Scientist: The target is a DUF1541 domain-containing protein from Enterococcaceae: MNHMDHMHHDESSHLPPGIKVATNVKYPVGARIELLTDHMSDMYHAKAIVDGVYDTTVYSVTYNDTNTNEQITDHKWVVDGEVKYEGSVEVGEQVTILAKHMPGMQGATGTIERMTTEPVYMIDYYSSDQDRWIKNHQWVVESEIKSGEE

The starting minibinder is: MESVRDRVFRPLFELLDELEEKRELDPHVLEYWRKMSDRLANKAEREKKSDEKIEKIGLILYNAIMKWLEEQRQ

Structure prediction before any mutation:
């Protein structure tokens, strides 16, 4: 067992149950990367640093916000330990969201829109809109990032 | 005389601007509340909601923001 298994349990945020540290990763913890996604308005091309890399099933979900009942479409991403379901899960099935990434998520009933098993990353990224580093952002997947060294 | 919409939403956006300036909330939380408040204000205008419904929307947003702030300070 390597020391990667313990890097984030004690320091920054709770990890969902059942999540495992990935051992075959393109971008290790501490790597400087560039974001290729726009989950948040200022993420595209933002500088980021990898905080953790994990192996789990990853989902996008559509749900009704628990504060306002407004539909949030295709929210990316939640991991398997952040949803509750009976039996197996498939695209189109309903789950209960346990994730707390932002207000209005926890306890909502969501519908699975997409599923993937590529490595999932917790990152710090630099927000140009807020002129500061945003810490411990969960989640981006490996296809959504590239090396920031070049 | 100030419209119900202005009375409800202007203070919400001013609060969020102040919280951002003081850096008292997680940026994800601030973006969420800005987006949700803007979305609901625009929807209420588009759908021509009554003053009573606009006030209810504002109360939902205000109470939810204040509850989140209190939870973060613990």
């Amino acid at each position: 067992m390597n020391h990667m298994d313990h890097m984030h349990h004690d320091e920054s945020s709770h990890l969902p149950p059942g999540i495992k540290v990935a051992t075959n990763v393109k971008y290790p913890v501490g790597a400087r990367i560039e974001l290729l996604t726009d989950h948040m308005s200022d993420m595209y091309h933002a500088k980021a640093i990898v905080d953790g890399v994990y192996d789990t099933t990853v989902y996008s979900v559509t749900y009704n916000d628990t504060n306002t009942n407004e539909q949030i479409t295709d929210h990316k991403w939640v991991v398997d330990g952040e949803v509750k379901y009976e039996g197996s899960v498939e695209v189109g099935e309903q789950v209960t969201i346990l994730a707390k990434h932002m207000p209005g998520m926890q306890g909502a009933t969501g519908t699975i829109e997409r599923m993937t098993t590529e490595p999932v990353y917790m990152i710090d990224y630099y927000s140009s809109d807020q002129d500061r580093w945003i810490k411990n952002h969960q989640w981006v997947v490996e296809s959504e990032i590239k090396s920031g060294e070049e | 005389m100030e419209s119900v919409r202005d009375r409800v939403f202007r203070p919400l956006f001013e609060l969020l601007d102040e919280l951002e300036e003081k850096r008292e909330l997680d940026p994800h939380v601030l973006e969420y509340w800005r987006k949700m408040s803007d979305r609901l204000a625009n929807k209420a205008e588009r759908e021509k909601k009554s003053d009573e419904k606009i006030e209810k929307i504002g109360l939902i947003l205000y109470n939810a923001i204040m509850k989140w702030l209190e939870e973060q300070r613990q």

Colleague: All structures and binding effects here are computed by a model rather than measured.

Scientist: What does changing the binder's lysine 49 to tyrosine do?

Colleague: The modelled interaction gets stronger, and this mutant becomes the parent sequence. Neither side chain at this loop position keeps contact with the target, so the contacts don't explain the gain.

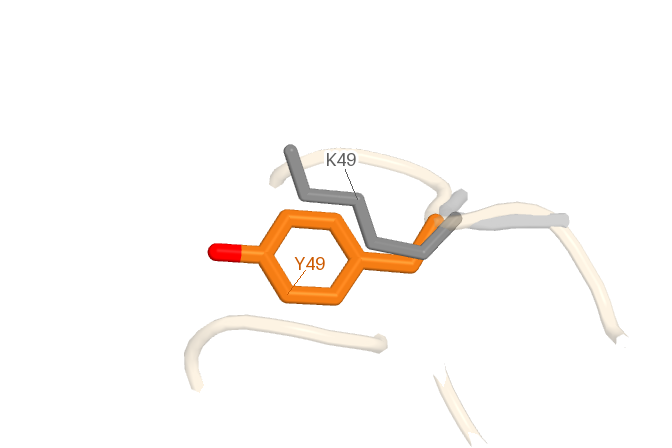
Lysine 49 to tyrosine, old side chain gray and new orange, with no target residue (blue in close-ups) near enough to draw. Here and below, any dashes link polar atoms that lie close in one sampled model; only those that persist from model to model count as bonds in the text.

Scientist: And proline 11 to glycine with aspartate 26 to glutamate?

Colleague: The pair is predicted to strengthen binding, and both are kept. Position 11, in helix 1, stays off the target, while the longer Glu26 reaches from its loop to graze target Gln130, Arg132 and Ile134. Binder Leu25 gains a backbone hydrogen bond to target Gln130, and binder Pro27 leaves target Arg132. Binder His28 trades target His137 for packing against Met102 and a hydrogen bond to the His101 backbone. Neither replacement can be credited alone.

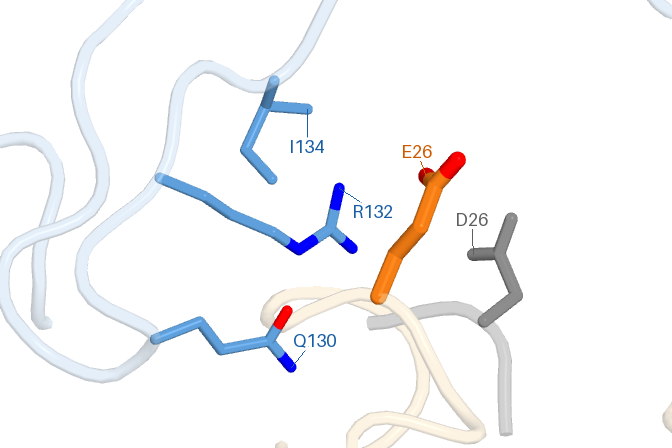
Aspartate 26 to glutamate, with target Gln130, Arg132 and Ile134.

Scientist: What about tryptophan 33 to phenylalanine with lysine 48 to glycine?

Colleague: That mutant is more likely to bind, by the model, and becomes the parent sequence. In helix 2, the smaller ring still rests against target Pro103, and neighbouring binder Tyr32 gains a hydrogen bond to target Asn67. Loop position 48 has no lasting target contact either way. Phenylalanine may let the helix settle better, though this pair alone can't show that.

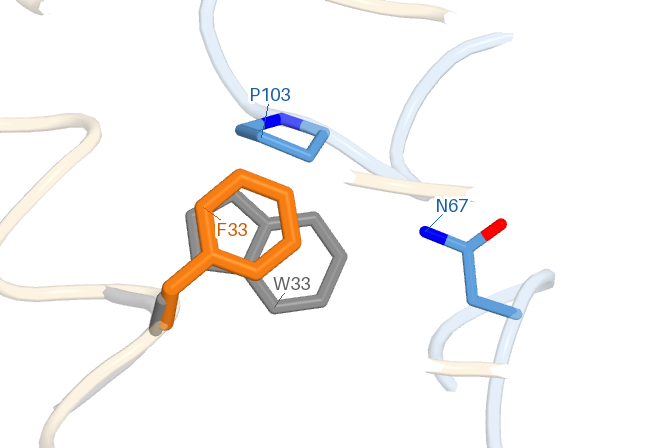
Tryptophan 33 to phenylalanine, with target Asn67 and Pro103.

Scientist: How does aspartate 6 to glutamate fare?

Colleague: Predicted binding is essentially unchanged, so the parent sequence stays. This helix 1 position keeps its charge, and neither side chain engages the target.

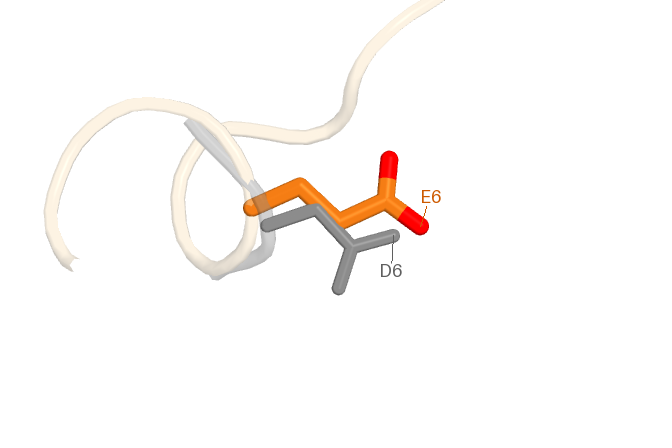
Aspartate 6 to glutamate, with no target residue near enough to draw.

Scientist: And histidine 28 to serine?

Colleague: The modelled interaction gets weaker, so histidine stays. From helix 2, His28 lies against target Met40 and Met102 and hydrogen bonds to the target's His101 backbone. Serine keeps only the Met40 contact, probably because it is too short to span the site.

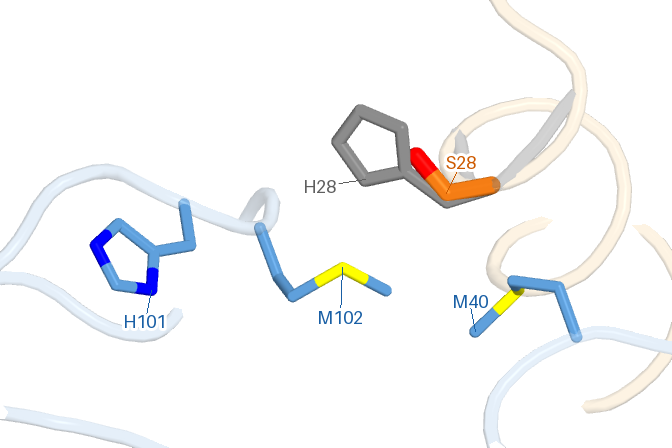
Histidine 28 to serine, with target Met40, His101 and Met102.

Scientist: What happens with lysine 43 to isoleucine?

Colleague: It is predicted to weaken binding greatly and is dropped. Lys43, in helix 2, forms a salt bridge with target Glu70, whereas the uncharged isoleucine makes no lasting contact. Binder Arg39 also loses its hydrogen bond to the target's Gln71 backbone, suggesting that the bridge steadies this end of the helix.

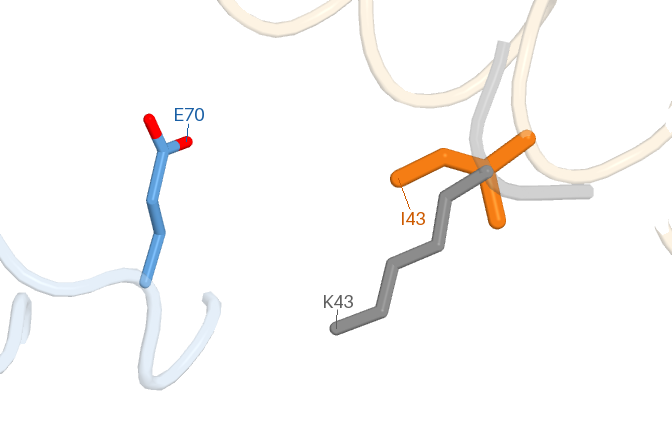
Lysine 43 to isoleucine, with target Glu70.

Scientist: And tyrosine 32 to phenylalanine with glutamate 55 to lysine?

Colleague: By the model, this mutant is far less likely to bind, and neither replacement is kept. Tyr32, in helix 2, hydrogen bonds to target Asp65 and Asn67 and nestles against Asp65, Met102 and Pro103. Binder Glu55, in helix 3, is off the interface. Losing the tyrosine hydroxyl is a plausible cause, but the mutant can't be placed reliably on the target, and the charge reversal may contribute.

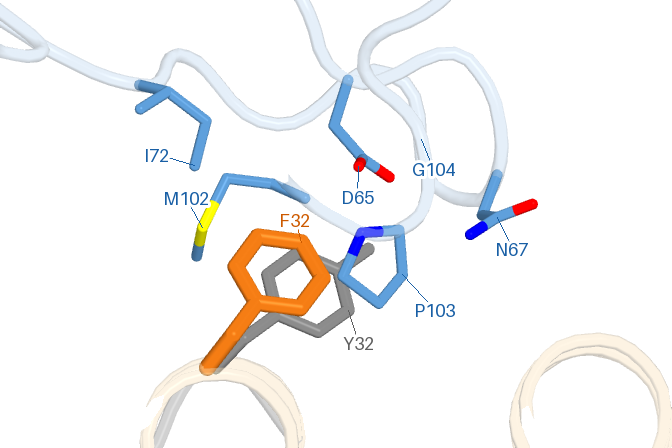
Tyrosine 32 to phenylalanine, overlaid on the parent's pose, with target Asp65, Asn67, Met102 and Pro103.

Scientist: What does methionine 36 to arginine do?

Colleague: The modelled interaction gets much weaker, so methionine stays. Met36, in helix 2, fits against target Asp65, Thr68 and Glu70. Arginine forms salt bridges with those acids, and binder Trp68 picks up target Lys100. However, binder Arg39 loses its packing against target Glu70 and its bond to the Gln71 backbone, while binder Glu31 leaves target Met40. Snug packing seems to matter more here than matching charges.

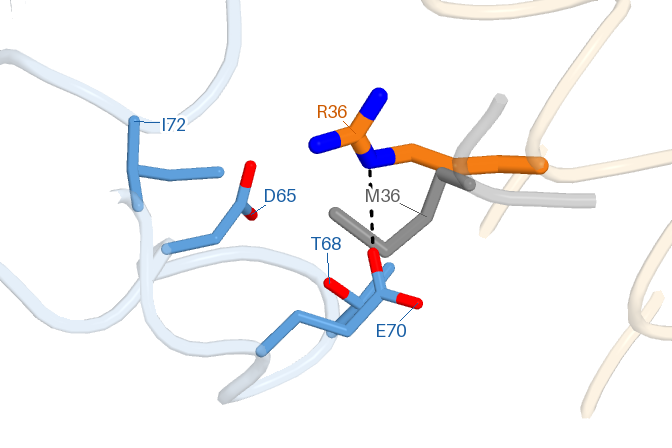
Methionine 36 to arginine, with target Asp65, Thr68, Glu70 and Ile72.

Scientist: How about glutamate 20 to tryptophan?

Colleague: Binding is predicted to weaken, and the replacement is dropped. Glu20, in helix 1, only brushes target Asp129 and Gln130. Tryptophan presses against them, but binder Glu31 loses its contact with target Met40. A large ring probably gains little on that polar loop.

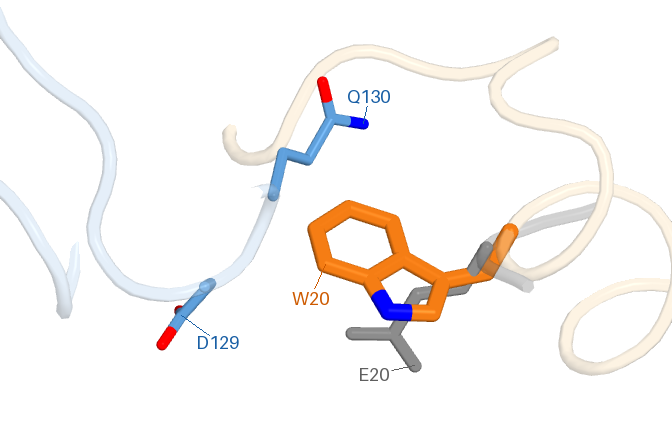
Glutamate 20 to tryptophan, with target Asp129 and Gln130.

Scientist: And arginine 23 to glycine with tyrosine 32 to glutamine?

Colleague: The mutant is much less likely to bind, by the model, so the parent sequence stands. From its loop, binder Arg23 hydrogen bonds to the target's Gln130 backbone and lies against target Arg132 despite their like charges. Glycine removes that side chain, and glutamine lacks the ring that meets target Met102 and Pro103. The model finds no dependable placement, and either loss could be responsible.

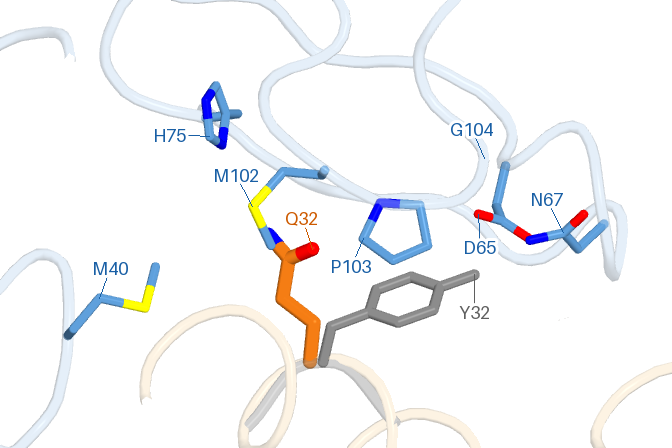
Tyrosine 32 to glutamine, overlaid on the parent's pose, with target Asp65, Asn67, Met102 and Pro103.

Scientist: What about glutamate 26 to histidine?

Colleague: The modelled interaction holds about level, and glutamate stays. Histidine gives up target Ile134 to touch and hydrogen bond with target Glu11. Binder His28 gains a hydrogen bond and packing with target Tyr125, and binder Glu31 settles against target Ser41. Meanwhile, binder Arg23 and Leu25 lose their bonds to target Gln130, and binder Pro27 leaves target Asp42. The gains and losses appear to cancel.

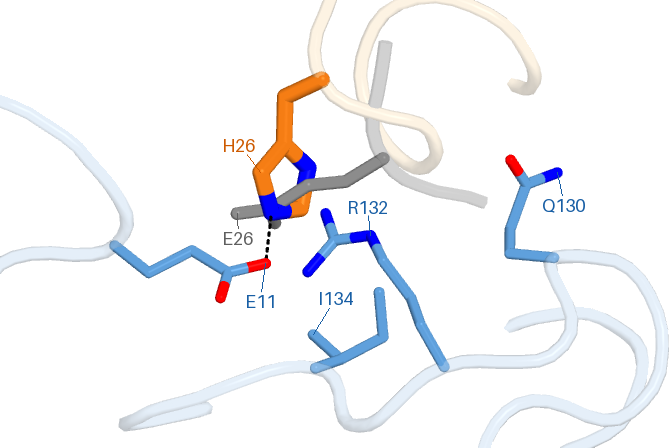
Glutamate 26 to histidine, with target Glu11, Gln130, Arg132 and Ile134.

Scientist: And histidine 28 to phenylalanine with glutamate 31 to leucine?

Colleague: Together they are predicted to weaken binding sharply, and both are dropped. Phe28 keeps target Met40 but exchanges His101 and Met102 for His39, Met43 and His137. Binder Leu31, also in helix 2, still touches target Met40 but loses glutamate's hydrogen bond to the Ser41 backbone. Neither nonpolar side chain can hydrogen bond to the target's backbone, which may explain the result, though their effects can't be separated.

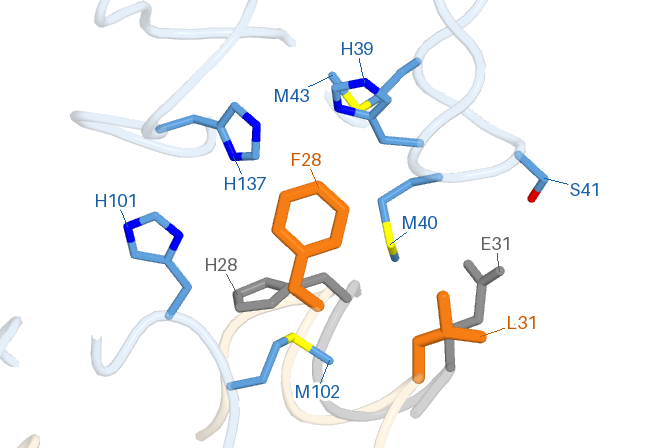
Histidine 28 to phenylalanine and glutamate 31 to leucine, with target His39, Met40, Ser41, Met43, His101, Met102 and His137.

Scientist: What happens with phenylalanine 33 to tryptophan?

Colleague: The modelled interaction gets far weaker, so phenylalanine stays. This restores the starting residue while keeping binder Gly48, isolating the ring's effect. Either ring meets target Pro103, but with tryptophan, binder Arg23 and Glu31 lose their hydrogen bonds to the target's backbone, and binder Met36 leaves target Asp65. The extra bulk probably shifts how the binder sits.

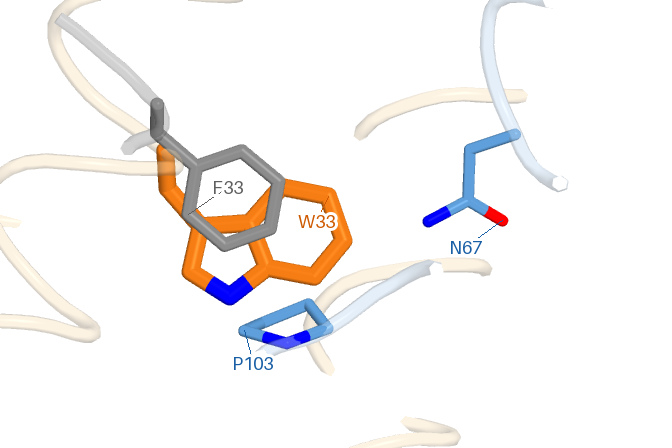
Phenylalanine 33 to tryptophan, with target Asn67 and Pro103.

Scientist: And glutamate 20 to serine with tyrosine 32 to aspartate?

Colleague: Binding becomes far less likely, by the model, and neither is kept. The mutant's position on the target is uncertain, so its contacts are unknown. Binder Glu20 only skims the target, whereas aspartate at 32 removes the ring and would bring a negative charge near target Asp65. That makes it the likelier cause, though it isn't isolated.

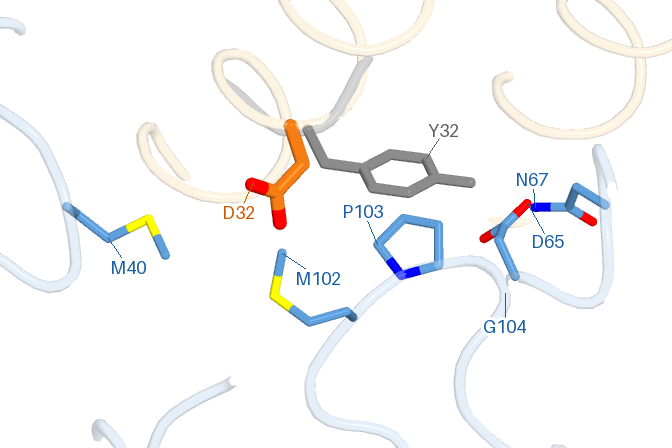
Tyrosine 32 to aspartate, overlaid on the parent's pose, with target Asp65, Asn67, Met102 and Pro103.

Scientist: How does methionine 36 to asparagine fare?

Colleague: It is predicted to weaken binding substantially and is dropped. Asparagine keeps target Thr68 but no longer reaches Asp65 or Glu70. Binder Leu40 comes away from target Thr68 and Glu70, and binder Arg39 loses its bond to target Gln71. Taken with the arginine mutant, this suggests that the site favors a long, uncharged side chain.

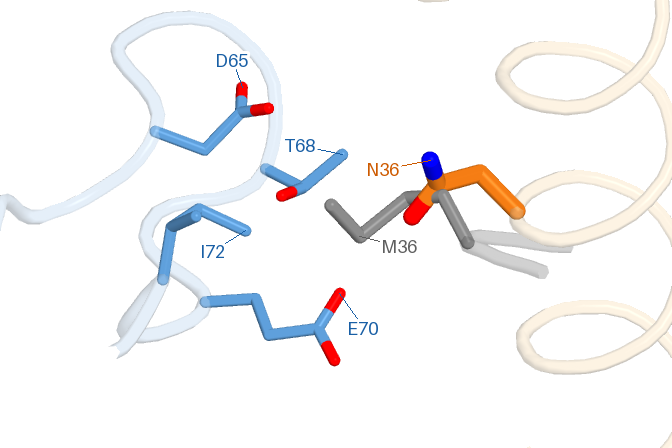
Methionine 36 to asparagine, with target Asp65, Thr68, Glu70 and Ile72.

Scientist: And glutamate 31 to glutamine?

Colleague: The mutant is about as likely to bind, by the model, so the parent sequence stays. Glutamine preserves both the packing against target Met40 and the hydrogen bond to the Ser41 backbone, so the charge seems dispensable.

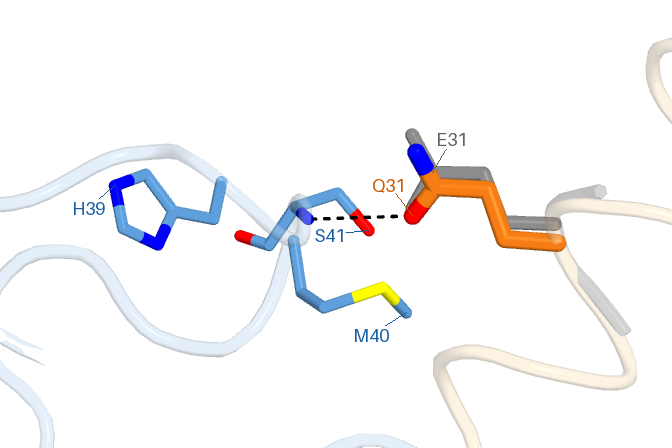
Glutamate 31 to glutamine, with target His39, Met40 and Ser41.

Scientist: Which design comes out best overall?

Colleague: The one carrying Gly11, Glu26, Phe33, Gly48 and Tyr49. Its modelled interaction is much stronger than the starting design's, and its interface is predicted with confidence: MESVRDRVFRGLFELLDELEEKRELEPHVLEYFRKMSDRLANKAEREGYSDEKIEKIGLILYNAIMKWLEEQRQ

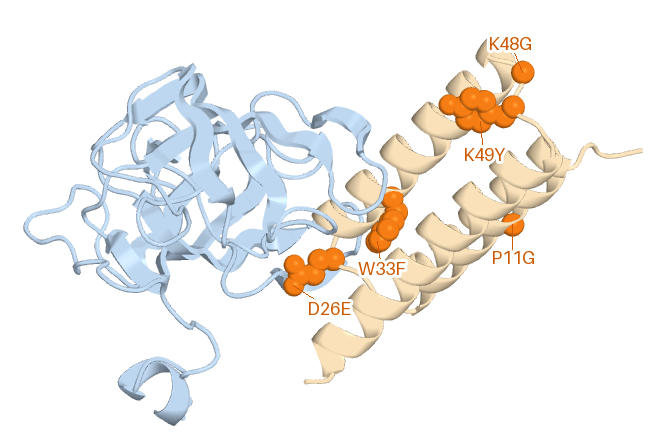
The final complex, target pale blue and binder pale orange, with side chains that differ from the start as orange spheres.

Scientist: So what does this target want from a binder?

Colleague: The predictions favor an interface carried by binder helix 2. At its centre, they favor phenylalanine over tryptophan at 33, against target Pro103, and a long nonpolar methionine at 36. Tyrosine at 32 offers both a ring and a hydroxyl for target Asp65 and Asn67, though its evidence comes only from paired replacements.

At one end of the helix, they favor side chains that both pack and hydrogen bond to the target's backbone: histidine at 28, and glutamate or glutamine at 31. At the other, they favor positive charge facing target Glu70, supplied by binder Lys43 alongside Arg39.

They disfavor serine at binder position 28, nonpolar residues at 28 and 31 together, arginine or asparagine at 36, isoleucine at 43 and tryptophan at 20. A new salt bridge or a larger contact can still lower predicted binding when it costs the neighbouring residues their fit.